Designing a minibinder against a glycine cleavage system repressor

The target is the glycine cleavage system transcriptional repressor from Alteromonadaceae.

Target sequence: MKQQLIVTIMGGNNVGILSELANTVSASGCNILDSRQAIYGQDFSLTMILEGSQAEITKAELKLPQTCQNHDLLSMMKRTKRHCKQNLEHLIDVEISGDDIPGVIHKVSTLLAKFDAAISALRQKTFTDQDSQKEKMKVKFVASMPLEGDMAGLTIQFKQLLDSLQLDGKISENH

Starting binder sequence: SILRFIKRAVRRAKNRREKIRILQRFLRILRDGEDPNDPETMETILEIFAMLNQLEEEWLDDFD

Folding the sequences together gives this model.
């Protein structure tokens, strides 16, 4: 039976650290299902989803802390549920702009959830428009939807929602 | 060396959408290949995820 492990690693961004982590995962026999990293000058964080047999995951749980300790890195890990998002989903970019009204993120998130679109990233910027002195905002979402999902229906209802809020926006696929 | 080829293909791509498509294709090829536990293959997979992450962050941070 396959097991999954989520691993988060953080510390100094030493030269060759991805190679060392790849070697450790390879030695465990696990596969890498997903990975995210962030670089902050001389520091980084890395999150991976690993998959393997019970024995392979146990090896990763033992070996990864050793590799991290040898490189002055912290590691955190937890057994997790099956994660299967790749190659079966549309990537969707959502952009919204206009007056900074309350509840926009909630309303858009609710619409995305109605169409089985899962949000993976969100950014918001607010600012005061110098000409009107009104508070303005821009919001971006990255989401994923099943390949058989109703992208046309989502696009129609997204436009209707933004019109009702007097906001501008765009929703598009990245496939 | 396959990583160098991938980076070149991404650099020559027309736009963000094409870059994502190239990276996702190579990710699929490497995962479904003959030697999934090869250390160089796993490092390349991590680098592909890093490049996809960077493209997403660039888009998310581009408010103009």
């Amino acid at each position: 039976m396959k097991q999954q492990l989520i691993v988060t690693i953080m510390g100094g961004n030493n030269v060759g650290i991805l190679s060392e982590l790849a070697n450790t995962v390879s030695a465990s026999g696990c596969n890498i299902l997903d990975s995210r990293q962030a670089i902050y000058g001389q520091d980084f964080s890395l999150t991976m989803i690993l998959e393997g047999s019970q024995a392979e995951i146990t090896k990763a749980e033992l070996k990864l802390p050793q590799t991290c300790q040898n490189h002055d890195l912290l590691s955190m890990m937890k057994r997790t549920k099956r994660h299967c998002k790749q190659n079966l989903e549309h990537l969707i970019d959502v952009e919204i702009s206009g007056d900074d009204i309350p509840g926009v993120i909630h309303k858009v998130s609710t619409l995305l959830a109605k169409f089985d679109a899962a949000i993976s990233a969100l950014r918001q910027k607010t600012f005061t428009d110098q000409d009107s002195q009104k508070e303005k905002m821009k919001v971006k979402f990255v989401a994923s939807m099943p390949l058989e999902g109703d992208m046309a229906g989502l696009t129609i209802q997204f436009k209707q929602l933004l019109d009702s809020l007097q906001l501008d926006g765009k929703i598009s696929e990245n496939h | 060396s396959i990583l160098r080829f991938i980076k070149r293909a991404v650099r020559r791509a027309k736009n963000r959408r094409e870059k994502i498509r190239i990276l996702q294709r190579f990710l699929r090829i490497l995962r479904d290949g003959e030697d999934p536990n090869d250390p160089e293959t796993m490092e390349t997979i991590l680098e592909i995820f890093a490049m996809l992450n960077q493209l997403e962050e660039e888009w998310l941070d581009d408010f103009d």

All structures and binding outcomes here are computed predictions, not laboratory measurements.

Round 1. Would I regret ordering the binder with tyrosine in place of Glu43 and aspartate in place of Asn53?

Result: No, predicted binding improves. In the third helix, Tyr43 gives up a hydrogen bond to target Ser19 but lies against both Ser19 and Leu18. Asp53 turns a hydrogen bond with target Arg36 into a salt bridge. Either the nonpolar contact or the charge pairing could explain the gain. This design becomes the reference, on which substitutions are made until a better one replaces it.

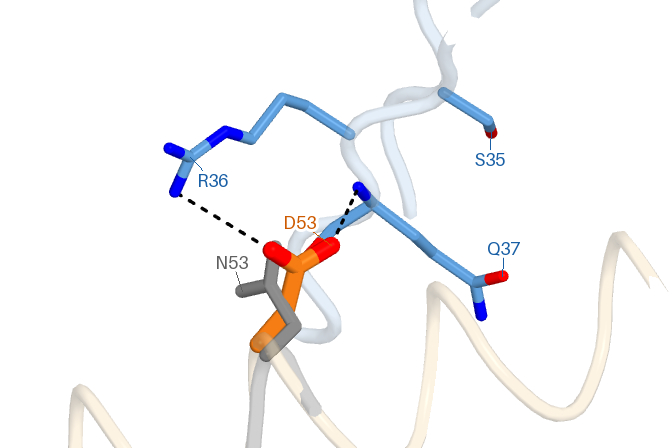
Aspartate (orange) in place of Asn53 (gray), with target Ser35, Arg36 and Gln37 (blue). The close-ups each come from a single predicted structure, whose polar contacts are dashed; some don't hold up in repeat predictions, and the text doesn't count them.

Round 2. Can I order aspartate in place of Glu57 without worrying about losing binding?

Result: Yes, predicted binding holds steady. The shorter side chain loses its salt bridge from the third helix to target Arg123, perhaps tolerably because binder Asp61 also pairs with that arginine. The reference stays.

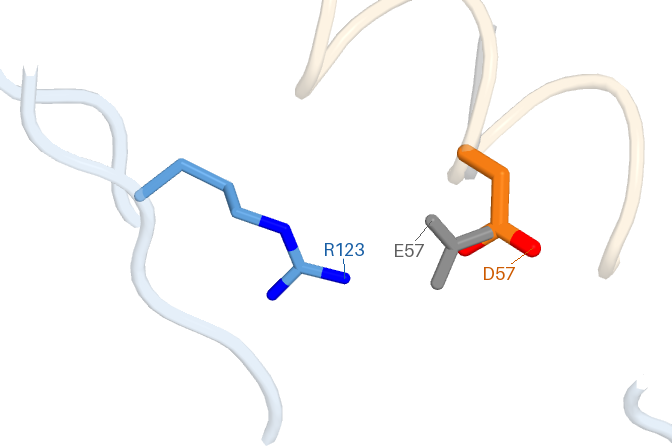
Aspartate in place of Glu57, with target Arg123.

Round 3. How do histidine in place of Trp59 and methionine in place of Leu60 affect binding?

Result: Unfavourably; modelled binding suffers. Late in the third helix, tryptophan covers target Asp93, Glu95, Lys140 and Val142, whereas histidine keeps only the backbone hydrogen bond to Lys140. Met60 trades target Val142 for Leu122 and Lys140. Losing the broad ring is a plausible cause, though methionine may contribute. Neither is kept.

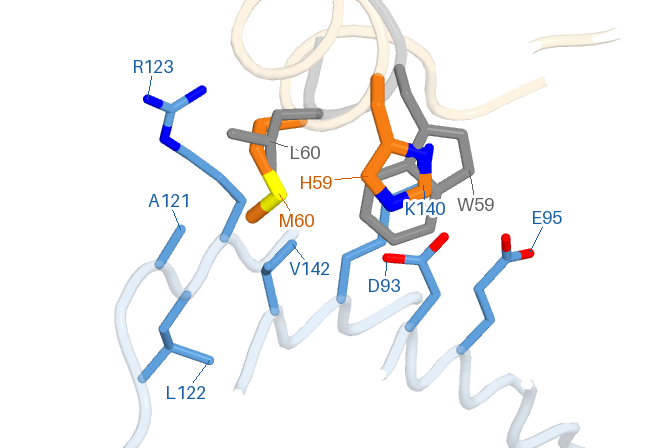
Histidine in place of Trp59 and methionine in place of Leu60, with target Asp93, Glu95, Arg123, Lys140 and Val142.

Round 4. In which direction does glutamate in place of Phe5 shift affinity?

Result: Neither; predicted affinity is about the same. This first-helix position makes no lasting target contact with either side chain, and the reference stands.

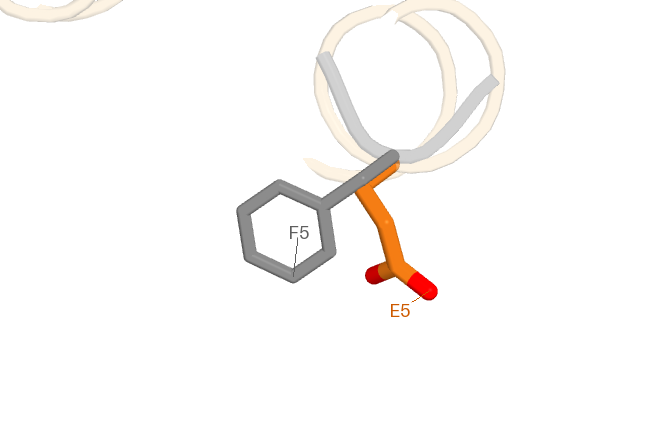
Glutamate in place of Phe5, with no target residue near enough to draw.

Round 5. Is the variant with glutamate in place of Arg28 predicted to be the better binder?

Result: No, it is predicted comparable. Neither residue at this second-helix position holds on to the target, which probably explains why reversing the charge matters little. Arg28 stays.

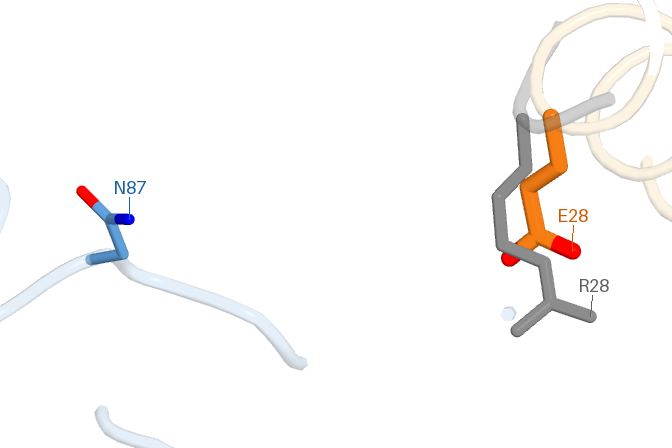
Glutamate in place of Arg28, with target Asn87.

Round 6. Would I regret ordering valine in place of Phe63 and asparagine in place of Asp64?

Result: Not really; computed binding is essentially unchanged. In the binder's tail, phenylalanine spreads over target Arg123, Gln124, Lys125, Lys138 and Lys140. Valine retains just the Lys125 contact and the backbone hydrogen bond to Lys138, while residue 64 only grazes Lys138 either way. The contacts do not explain why the lost packing costs so little. The reference stays.

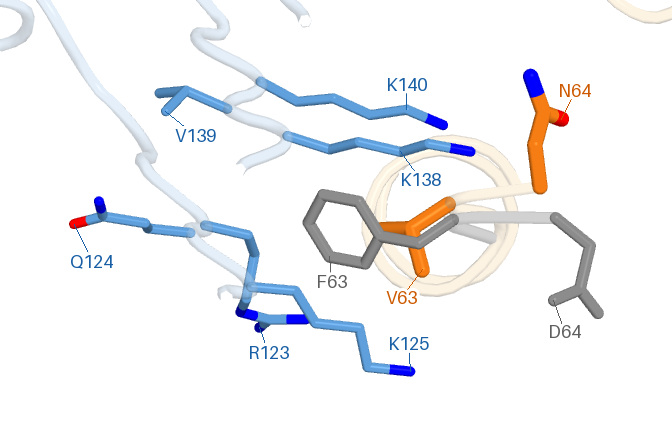
Valine in place of Phe63 and asparagine in place of Asp64, with target Arg123 to Lys125 and Lys138 to Lys140.

Round 7. Can I order aspartate in place of binder Glu56 and valine in place of Leu60 without risking binding?

Result: No, binding is expected to drop. In the third helix, Asp56 loses the salt bridge to target Arg36, and Val60 exchanges target Val142 for Lys140 and Phe141. Binder Phe63 also loses its backbone hydrogen bond to target Lys138. Valine, shorter and less suited to helices, may seat this end poorly, but the round cannot separate the substitutions. Both are dropped.

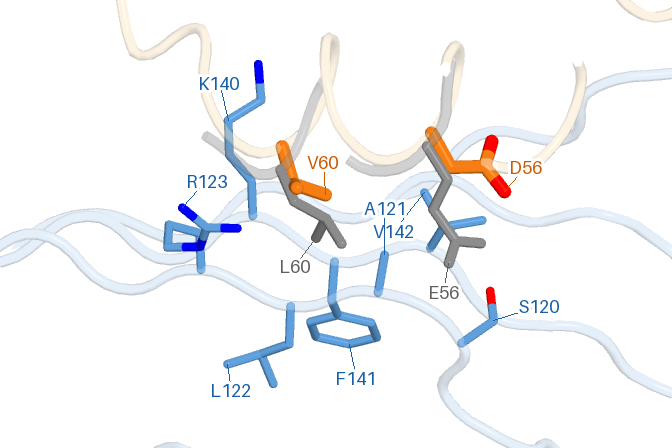
Aspartate in place of Glu56 and valine in place of Leu60, with target Ala121, Arg123 and Lys140 to Val142.

Round 8. How do glutamine in place of Arg31 and asparagine in place of Met42 affect binding?

Result: Favourably; modelled binding improves. From the second helix, Gln31 hydrogen-bonds to the target backbone at Ile32 and Leu33, where the reference's arginine reaches only Leu33. In the third helix, Asn42 loses target Val25 but hydrogen-bonds to Ser26. Binder Ile45 and Phe49 also settle against target Ile32 and Leu33. Amides suit exposed polar groups, so either substitution might be responsible. Both enter the reference.

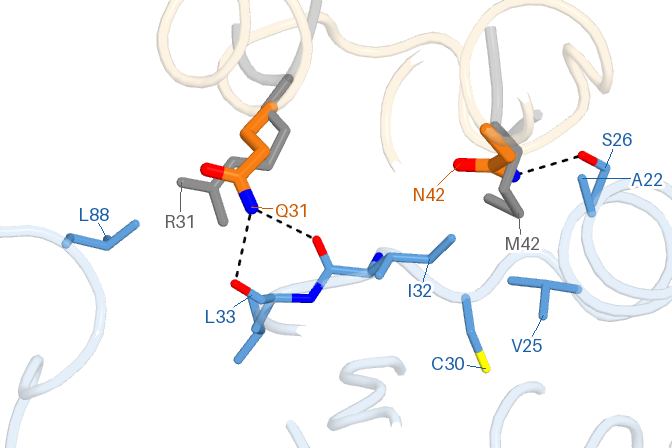
Glutamine in place of Arg31 and asparagine in place of Met42, with target Ala22, Val25, Ser26, Ile32 and Leu33.

Round 9. Which way do glutamine in place of Arg17 and valine in place of Glu47 shift affinity?

Result: Neither way, by prediction. Residue 17, in the second helix, merely brushes the target around Asn174 before and after, as residue 47 in the third does at target Leu18. Both seem peripheral, and the reference stands.

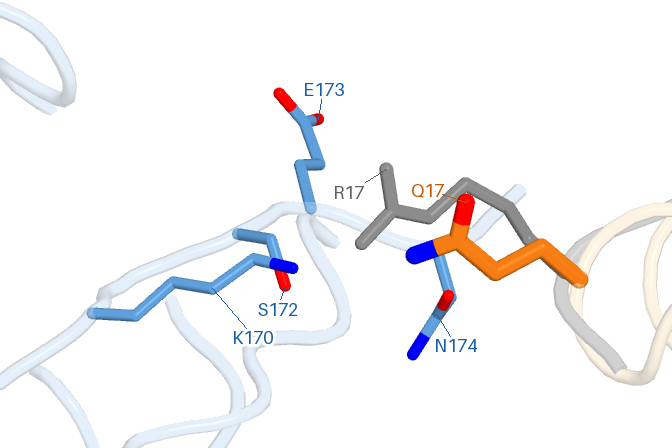
Glutamine in place of Arg17, with target Lys170, Ser172, Glu173 and Asn174.

Round 10. Is the variant with lysine in place of Phe49 and threonine in place of Ala50 predicted to bind better?

Result: No, it is predicted worse. Midway along the third helix, phenylalanine rests on target Leu33, Asp34 and Ser35. Lysine instead forms a salt bridge with Asp34 and a hydrogen bond to Gln86, while Thr50 gains one to target Gln37. Neighbouring packing on target Ala22 and Ile32 disappears. The polar links may not repay the lost packing, though threonine could also be at fault. Neither is kept.

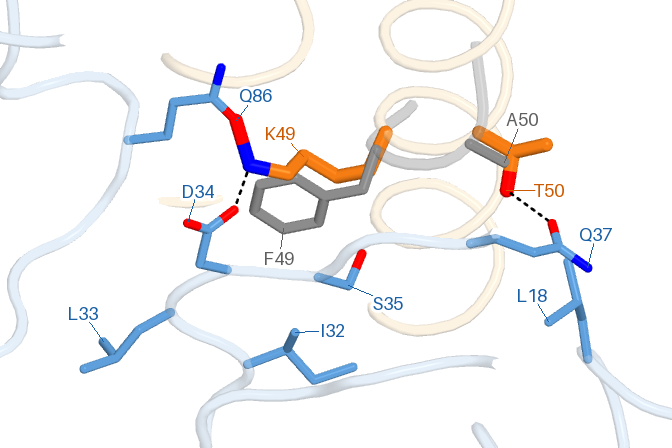
Lysine in place of Phe49 and threonine in place of Ala50, with target Leu33 to Ser35, Gln37 and Gln86.

Round 11. Would I regret ordering asparagine in place of Glu47?

Result: Not really; predicted binding hardly moves. Both side chains only skim target Leu18, so charge here appears unimportant. Glu47 stays.

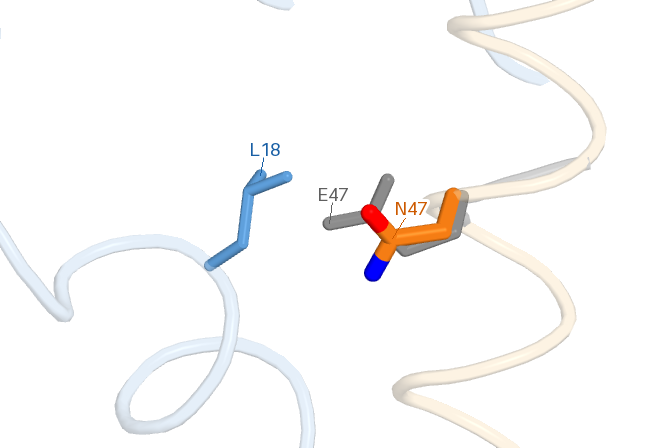
Asparagine in place of Glu47, with target Leu18.

Round 12. Can I order glycine in place of Asp62 without worrying about losing binding?

Result: Yes, binding is expected to hold. This tail residue hydrogen-bonds to target Lys140 through its own backbone, which glycine also does. The reference is unchanged.

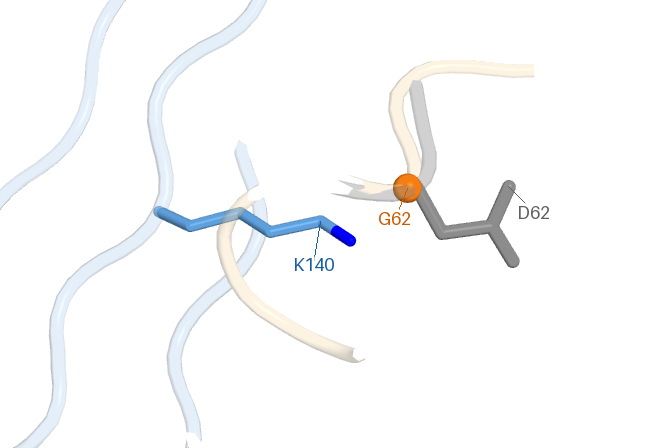
Glycine in place of Asp62, with target Lys140.

Round 13. How does leucine in place of Asn42 affect binding?

Result: Favourably; computed binding improves. Leucine gives up the hydrogen bond to target Ser26, keeps Ala22 and Ile32, and adds packing against Val25, Ser26 and Asn31. Binder Asn37 also gains hydrogen bonds to target Ser26 and Gly29. This largely nonpolar patch seems to prefer leucine, hinting that round 8 owes more to Gln31 than to Asn42. Leu42 joins the reference.

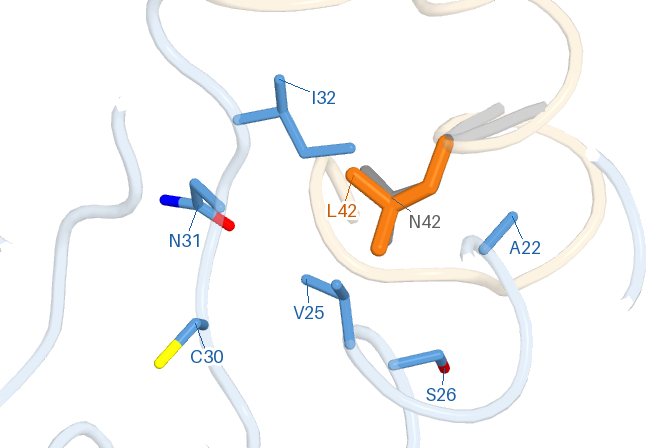
Leucine in place of Asn42, with target Ala22, Val25, Ser26, Asn31 and Ile32.

Round 14. In which direction does asparagine in place of Asp62 shift affinity?

Result: Neither; modelled affinity stays level. As with glycine, the backbone hydrogen bond to target Lys140 survives, suggesting the charge is dispensable. Asp62 stays.

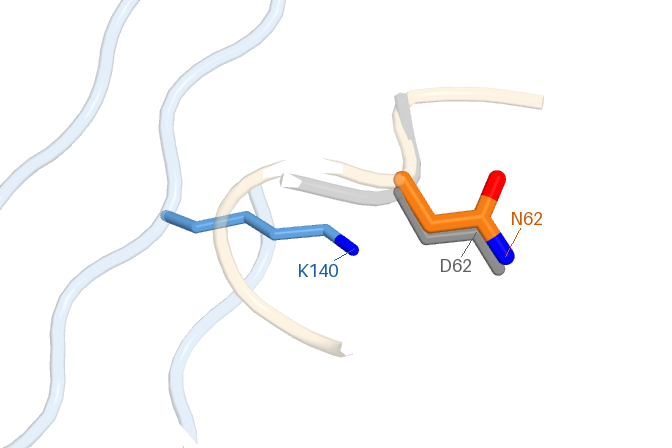
Asparagine in place of Asp62, with target Lys140.

Round 15. Is the variant with aspartate in place of binder Glu56 and asparagine in place of Asp61 predicted to bind better?

Result: No, it is predicted comparable. These third-helix residues lose their salt bridges to target Arg36 and Arg123, though new contacts from binder Gln24 to target Gln86 and Leu91 may compensate. Tolerance of Asp56 here points to Val60, or the combination, as the problem in round 7. The reference stands.

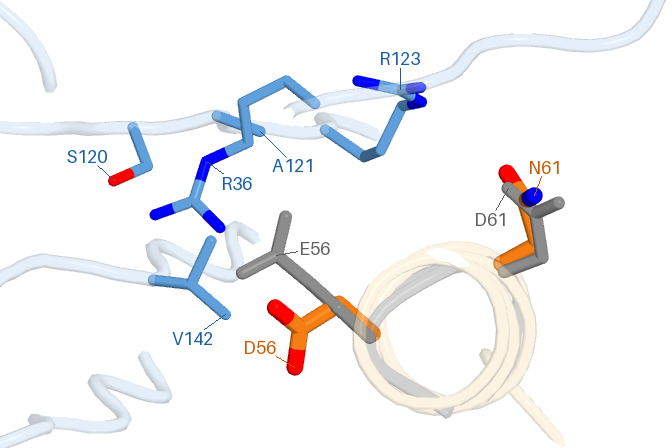
Aspartate in place of Glu56 and asparagine in place of Asp61, with target Arg36, Arg123 and Val142.

Round 16. Would I regret ordering glutamine in place of Pro39?

Result: Not really; predicted binding is much the same. At the start of the third helix, proline leans on target Ser26. Glutamine adds hydrogen bonds to target Ser19 and Ser26 and touches Asn23, gains perhaps offset by losing proline's rigidity. Pro39 stays.

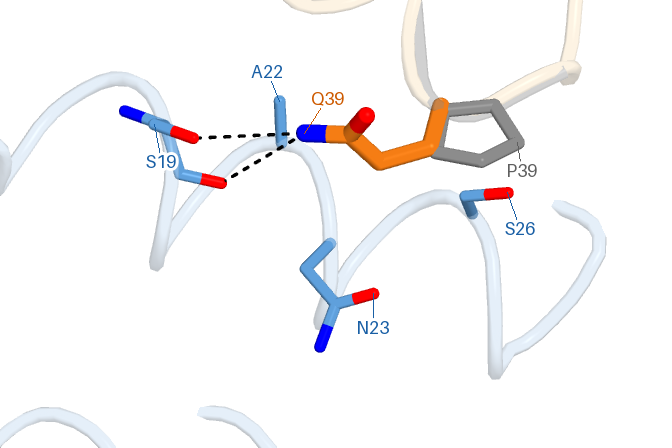
Glutamine in place of Pro39, with target Ser19, Ala22, Asn23 and Ser26.

Round 17. Can I order arginine in place of Gln24 and lysine in place of Asn37 without risking binding?

Result: Yes, binding is predicted to improve. Where glutamine scarcely reaches the target from the second helix, Arg24 hydrogen-bonds with target Gln86, Asn87 and Glu89 and lies against Leu91 and His175. In the following loop, Lys37 keeps hydrogen bonds to target Ser26 and Gly29 and adds a salt bridge to the target's Glu56. Longer, positive side chains may reach partners the amides miss, though neither is tested alone. Both are kept.

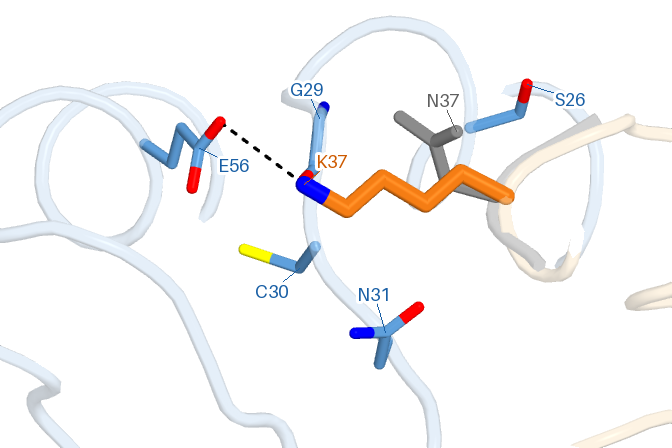
Lysine in place of Asn37, with target Ser26, Gly29, Cys30, Asn31 and Glu56.

The best design overall, predicted to be far better than the start, carries Arg24, Gln31, Lys37, Leu42, Tyr43 and Asp53.

Final sequence: SILRFIKRAVRRAKNRREKIRILRRFLRILQDGEDPKDPETLYTILEIFAMLDQLEEEWLDDFD

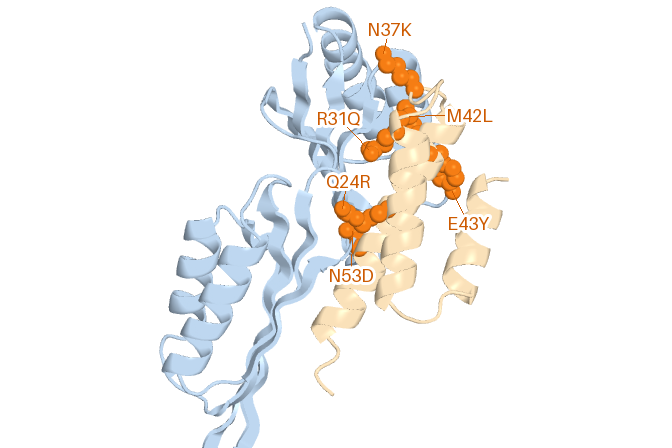
The final complex, with the target pale blue, the binder pale orange and side chains that differ from the start as orange spheres.

The predictions favour a binder whose third helix presents large nonpolar side chains: Leu42 against target Val25 and Ile32, Phe49 over target Leu33 to Ser35, and Trp59 and Leu60 around target Val142. Only Leu42 is tested alone. Binder Leu46, never varied, sits among target Leu18, Ala22, Ile32 and Met48.

Around that core, the favoured pairs of substitutions supply an aromatic ring at 43 beside target Leu18, an acid at 53 near target Arg36, an amide at 31 for the target's backbone, and long positive side chains at 24 and 37. Binder positions 5, 17, 28, 39, 47, 57 and 61 to 64 tolerate the substitutions tried. The predictions argue against trading the ring at 49 for polar contacts or shrinking the side chains at 59 and 60, and they show that an extra hydrogen bond or salt bridge does not guarantee a gain.